Interviewer: What surface of the target does this binder cover? The target is the Yae1 N-terminal domain-containing protein from Limosilactobacillus ingluviei, and the binder is a nanobody, numbered here sequentially along its chain.

Target sequence: MNRRRDNPNPLAVSLVKEIDGYNQDKKRRRALMNLETRLYDERKLGLEQGVKIGIDQGLTQGRQEGLTQGRQEGREEGLAQGRNEGRVEAIQAALTFFKSQGQAPTEVVANLSQMFHLSQQTAQNYYDQLAVKQG

Starting nanobody: QVQLQESGGGLVQAGGSLRLSCAASGSILSFNILGWYRQAPGKLRELVAAIPSEGNTYYADSVKGRFTISRDNAKNTVYLQMNSLKAEDTAVYYCNAYSYRGGLTDTYWGQGTQVTVSS

The two are predicted to dock like this:
């Protein structure tokens, strides 16, 4: 009684090993991509949670202190400061964006001036500020 | 993680119009700048138009008054309306999304769509 009809063809065995190696490489790449996506999502979630915490703390503190007198002033100051910090970050994002395009410094400054209605000197100040931090 | 897909390119006669679309596979609300670039044969890729989440739209001098960038947040789509097209506008047009958050930067590019303007 023949338990096995054939020995594996050496070429077929070699091909199966190559396919398995290829599939394990794909699984490893997919696992690494999934980990990278998860790490990115966790960073993004952490950043979003930090902004929420800061807003909640500012509103809570303003309400507590203003329960009798300074309540409205604390809330308005917290919102105004948050709006200013958001605008500064938007300018910094655009600055970094145009530099990443390989634009010359004069082009970056001109583009910032257009996008944010900045004087050339103010846009130049933002540019110089970033160069010092990197320098 | 976000994928961008351009469409709307093609062959058009000088003086004509085209509208490019860039569909994103996820929300475009988290990006600080959405943009259109173009690259003609033998030339460097150049920024054509950009729309920030805050601030005014940007246009390259060569397209001001002829091109309009816009966005539809509900459809996660960015548009480039191109009017009064010239032969010089012939290029591959790329959609770009840029995010900057707490010092972290991410950039996403589409595959490009060909625009050819004939005389």

Designer: It covers a largely greasy patch built from two helical stretches of the target. One carries E89, A93, A94, T96, F97 and Q101, with F98 alongside; the other offers N111 and M115. In the starting design, the binder's I33, Y37, L47 and Y98 gather around the target's F97, while P52, N56 and Y58 meet M115. Everything here, structures and outcomes alike, is computed by a structure prediction model; no experiment has checked it.

Interviewer: Trial 1 is N56S+T57P, two neighbours in CDR2. Is it true that this pair would leave binding to the target unaffected?

Designer: No, predicted binding rises by a large margin, so both swaps carry forward. N56 starts with a backbone-to-backbone hydrogen bond to the target's M115 and rests against it. S56 keeps both and adds a hydrogen bond to H117. T57 has no steady contact, whereas P57's backbone hydrogen-bonds to Q114. The extra polar contacts may explain the gain, but the trial can't divide credit between the swaps.

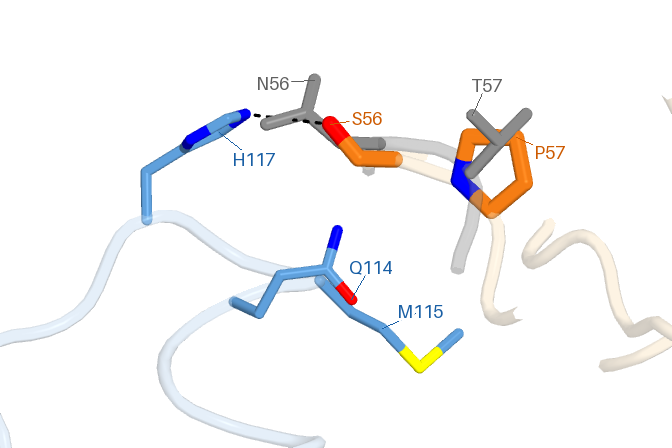
N56S+T57P near the target's Q114, M115 and H117, with old side chains gray, new ones orange and target residues blue. These views use one predicted model apiece and draw its polar contacts as dashes; the discussion ignores those that don't recur across predictions.

Interviewer: Trial 2 is L104R, in CDR3. Tell me plainly whether it helps or harms the binder's binding.

Designer: It helps, by prediction, and clearly; R104 joins the parent. The contacts don't say why. Neither leucine nor arginine steadily touches the target, and the binder's Y98 even loses a hydrogen bond to T96. Perhaps a charged side chain simply suits this exposed position better than a greasy one.

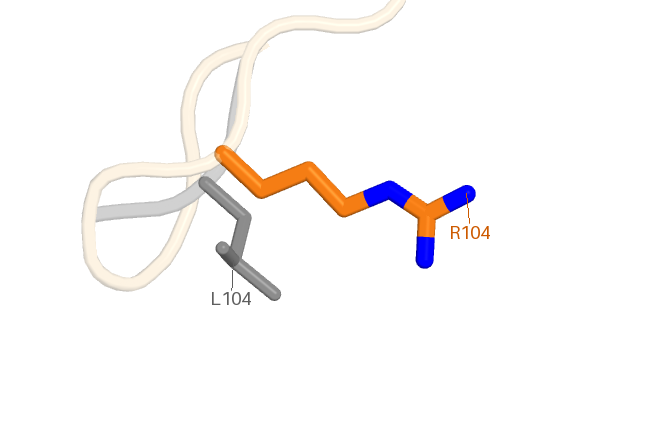
L104R in CDR3, with no target residue close enough to be drawn.

Interviewer: Trial 3 is S99L, between two CDR3 tyrosines. Can the S99L variant out-bind the parent?

Designer: No, it falls short: predicted binding is worse, and S99 stays. Serine has no steady contact with the target here, and neither does leucine. The swap trades a small polar side chain for a larger greasy one, but the contacts don't show why that costs anything.

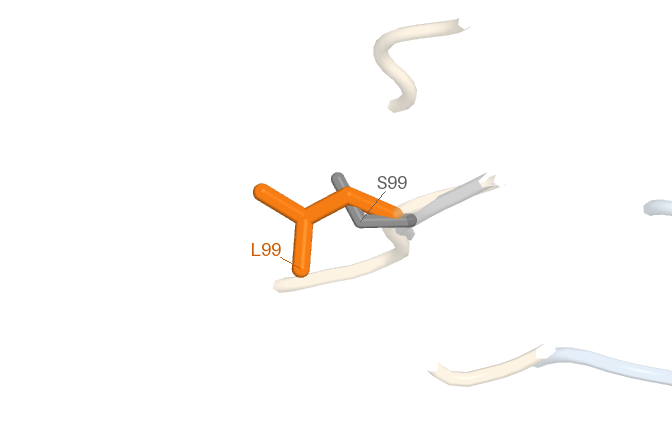
S99L in CDR3, with no target residue close enough to be drawn.

Interviewer: Trial 4 moves next door, to Y98L. How would you characterise its binding outcome?

Designer: Impaired, and heavily, in the prediction; the parent keeps Y98. That tyrosine lies against the target's T96 and F97, and its side chain hydrogen-bonds to F97's backbone. With L98, the model no longer places the binder with confidence. Leucine is greasy but has neither an aromatic ring nor a hydroxyl, so it probably can't replace both roles.

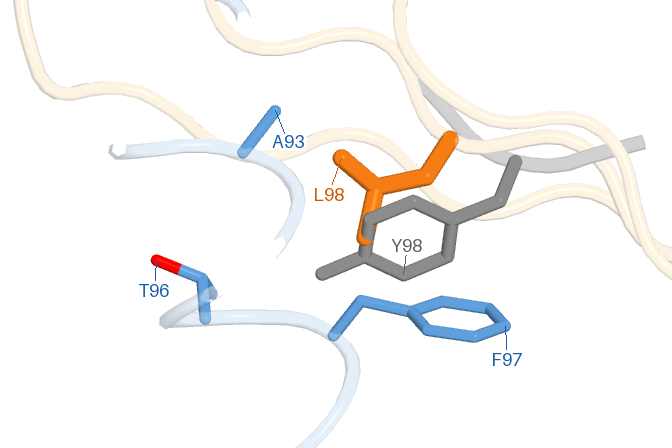
Y98L beside the target's A93, T96 and F97.

Interviewer: Trial 5 is I33V, a trim in CDR1. Would the I33V variant be preferred over the parent for engaging the target?

Designer: No, the parent is predicted to bind far better, so I33 stays. Isoleucine touches both A94 and F97 on the target; valine keeps F97 and loses A94. Elsewhere, L47 loses Q101, though Y58 gains M115 and Y98 gains a hydrogen bond to T96. My inference is that the shorter side chain fills this greasy spot less well.

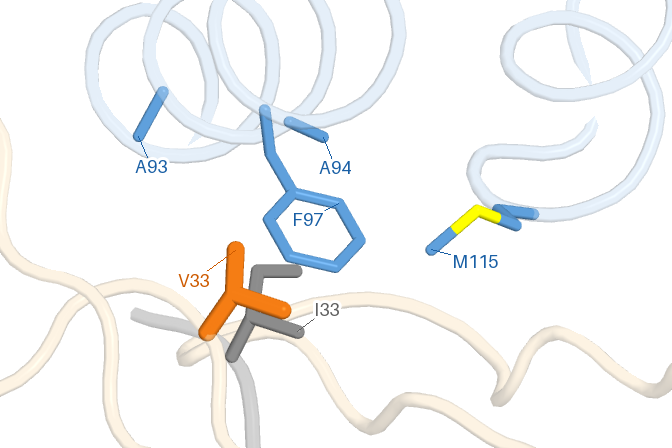
I33V near the target's A93, A94, F97 and M115.

Interviewer: Trial 6 pairs S30G in CDR1 with S99V in CDR3. Is it true that S30G+S99V would leave binding unaffected?

Designer: Yes, essentially unaffected, as far as the model can tell, and the parent stands. None of the four side chains involved steadily touches the target. Around them, contacts are exchanged: the binder's F31 gains A90, A93 and A94, while N32 loses A93 and Y100 loses Q92 and T96. Those shifts may roughly cancel out.

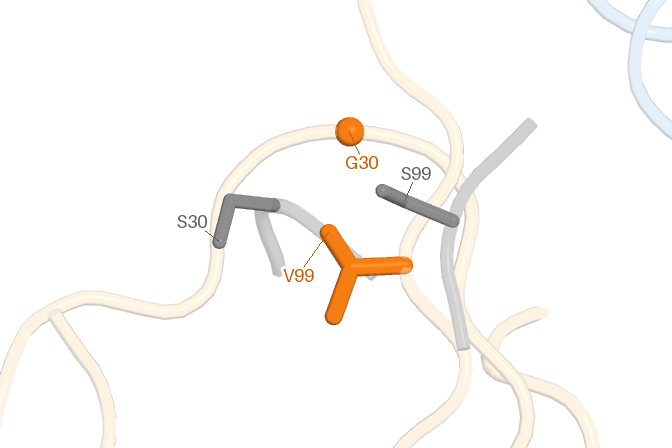
S30G+S99V, with no target residue close enough to be drawn.

Interviewer: Trial 7 is R101H+T105V, both in CDR3. Does this pair help or harm binding?

Designer: It harms binding, the model predicts, and the parent keeps R101 and T105. R101 only grazes the target's E89, yet H101 forms a hydrogen bond to it. T105 lightly meets T96, and V105 loses that touch. One possible reason is charge: arginine is reliably positive opposite the acidic E89, and histidine is often neutral. The two swaps can't be separated.

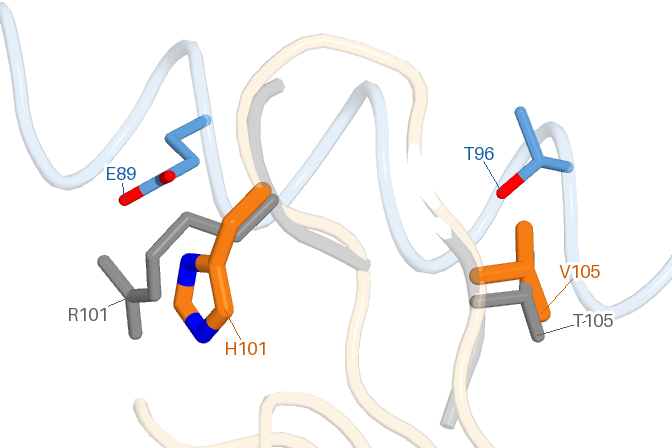
R101H+T105V near the target's E89 and T96.

Interviewer: Trial 8 is N96F, at the base of CDR3. Can that variant out-bind the parent?

Designer: No, it comes out worse in the prediction, and N96 stays. Asparagine just grazes the target's F97, while phenylalanine settles against it. Y58 also gains M115, and Y98 a hydrogen bond to T96. But A50 loses F97 and L47 loses Q101. The bulky ring may be crowding its neighbours, so its own new contact doesn't pay off.

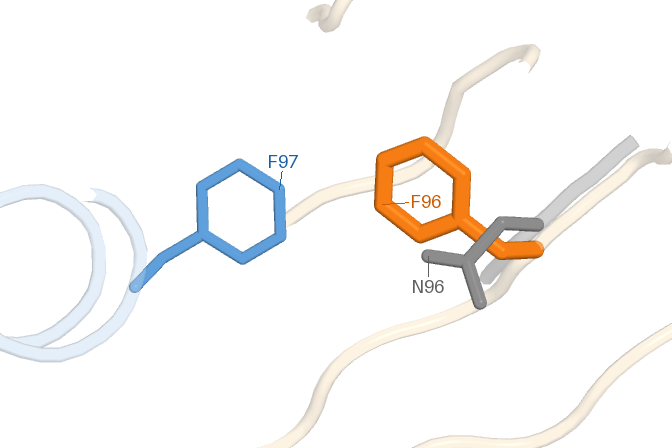
N96F beside the target's F97.

Interviewer: Trial 9 changes two CDR3 tyrosines at once, Y98T+Y100F. What is the binding outcome?

Designer: Badly impaired, by prediction; both tyrosines stay. T98 still meets the target's F97 but loses T96 and the hydrogen bond to F97's backbone. F100 keeps Q92 and A93 and loses T96. Y37's hydrogen bond to Q101 goes too, despite new contacts from N32 to E89 and A90 and from I33 to A93. Threonine's small size, with no ring, is a likely part of the problem, but the pair hides each swap's share.

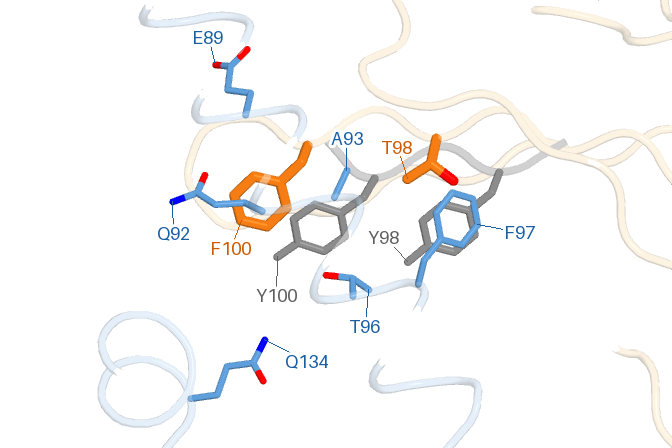
Y98T+Y100F near the target's E89, Q92, A93, T96, F97 and Q134.

Interviewer: Trial 10 is A50Y in CDR2 with N96V in CDR3. Would this variant be preferred over the parent?

Designer: No, the parent is predicted to bind far better and remains unchanged. A50 sits snugly against the target's F97, which N96 merely grazes. With both swaps, the model finds no placement it trusts, so there are no new contacts to read. Tyrosine is much larger than alanine and may not fit there, though N96V could share the blame.

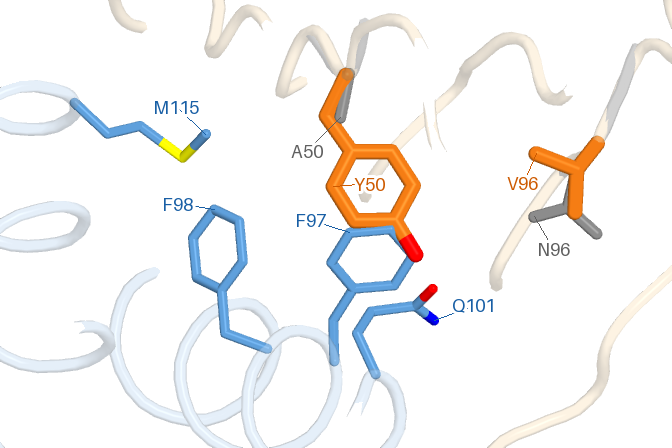
A50Y+N96V laid onto the earlier design's pose, near the target's F97, F98, Q101 and M115.

Interviewer: Trial 11 joins P52Y in CDR2 to N96I in CDR3. Is it true that the pair would leave binding unaffected?

Designer: No, predicted binding drops steeply, so P52 and N96 stay. P52 lies against the target's M115 and F116, and N96 only skims F97. The variant again lacks a reliable modelled position. Tyrosine's bulk may disrupt the proline's place, but the trial doesn't isolate either swap.

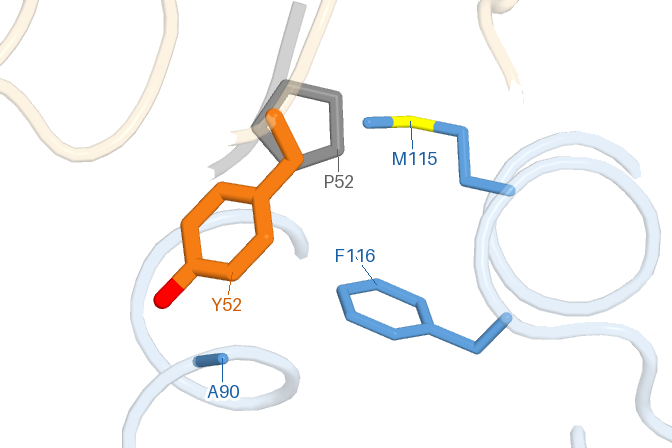
P52Y near the target's A90, M115 and F116.

Interviewer: Trial 12 revisits CDR2 with P57V alone. Does it help or harm?

Designer: It harms, severely, according to the prediction, and P57 stays. In the current parent, proline makes only slight contact with the target's Q114, and valine makes no steady contact. L47 also loses Q101, while Y100 gains E89. These small changes hardly explain so large a drop. Proline's stiffer backbone may matter, but that is a guess.

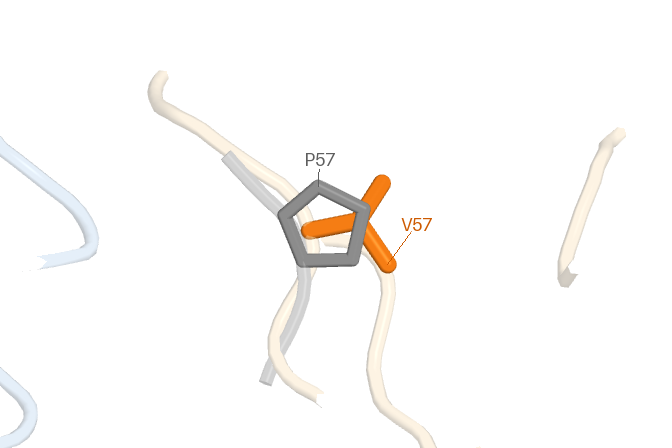
P57V in CDR2, with no target residue close enough to be drawn.

Interviewer: Trial 13 is Y98D. Can an aspartate there out-bind the parent?

Designer: No, it falls far short in the prediction, and Y98 stays. The tyrosine's contacts with T96 and F97, and its hydrogen bond to F97's backbone, have no dependable replacement, because the model can't settle the variant's position. A small, negatively charged side chain is probably a poor match for the aromatic F97.

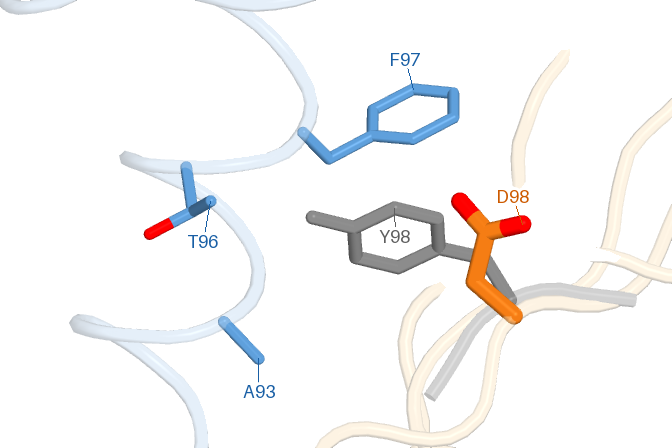
Y98D laid onto the earlier design's pose, near the target's A93, T96 and F97.

Interviewer: Trial 14 is Y98P+Y100H. How does its binding come out?

Designer: Strongly impaired, the model predicts; the parent is unchanged. P98 keeps F97 but loses T96 and the hydrogen bond to F97's backbone. H100 holds Q92, now with a hydrogen bond, but gives up A93 and T96. Y37 loses Q101 entirely, and N32 trades A93 for E89 and A90. Losing tyrosine's ring and hydroxyl at 98 may contribute, though the swaps came together.

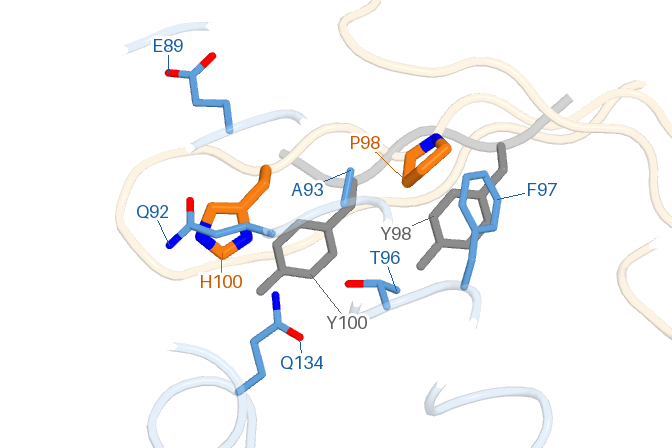
Y98P+Y100H near the target's E89, Q92, A93, T96, F97 and Q134.

Interviewer: Trial 15 is A50S, a tiny change in CDR2. Would it be preferred over the parent?

Designer: No, the parent is predicted to bind far better, and A50 stays. Serine still rests against the target's F97, so the contacts themselves don't explain the drop. It is nearly alanine's size but polar, which may suit this greasy spot less.

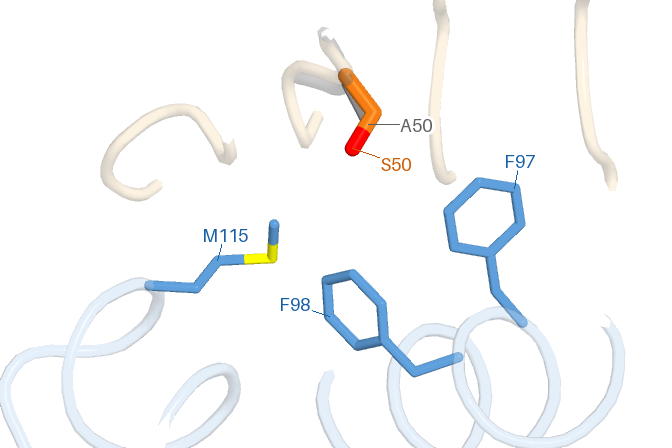
A50S near the target's F97, F98 and M115.

Interviewer: Which design stands at the end?

Designer: The start plus N56S, T57P and L104R, predicted to bind far better than the start, with moderate confidence in the modelled interface.

Final nanobody: QVQLQESGGGLVQAGGSLRLSCAASGSILSFNILGWYRQAPGKLRELVAAIPSEGSPYYADSVKGRFTISRDNAKNTVYLQMNSLKAEDTAVYYCNAYSYRGGRTDTYWGQGTQVTVSS

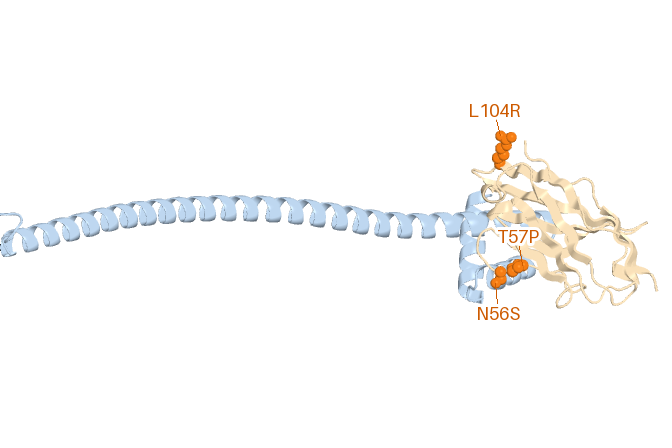
The whole final complex, with the target pale blue, the binder pale orange and the side chains that differ from the start as orange spheres.

Interviewer: So what does this target want from a binder?

Designer: The predictions favor a close, greasy fit around the target's F97, edged with hydrogen bonds. At 98, keep tyrosine: leucine and aspartate each fail badly alone, and threonine and proline fail in pairs. At 33, keep isoleucine's full size. At 50, stay small and nonpolar, since serine alone does badly, as does tyrosine alongside N96V. Near M115, serine at 56 and proline at 57 work well together, and valine is a poor stand-in for that proline. Arginine suits 104, for reasons the contacts don't show.

Avoid phenylalanine at 96; valine and isoleucine there remain unproven, having failed only in company. Leucine at 99 hurts, while valine is tolerated alongside S30G. Y100, P52, R101 and T105 are best left alone for now, because they changed only in pairs. And a new contact isn't a gain in itself: N96F and R101H+T105V each add one and still lose ground.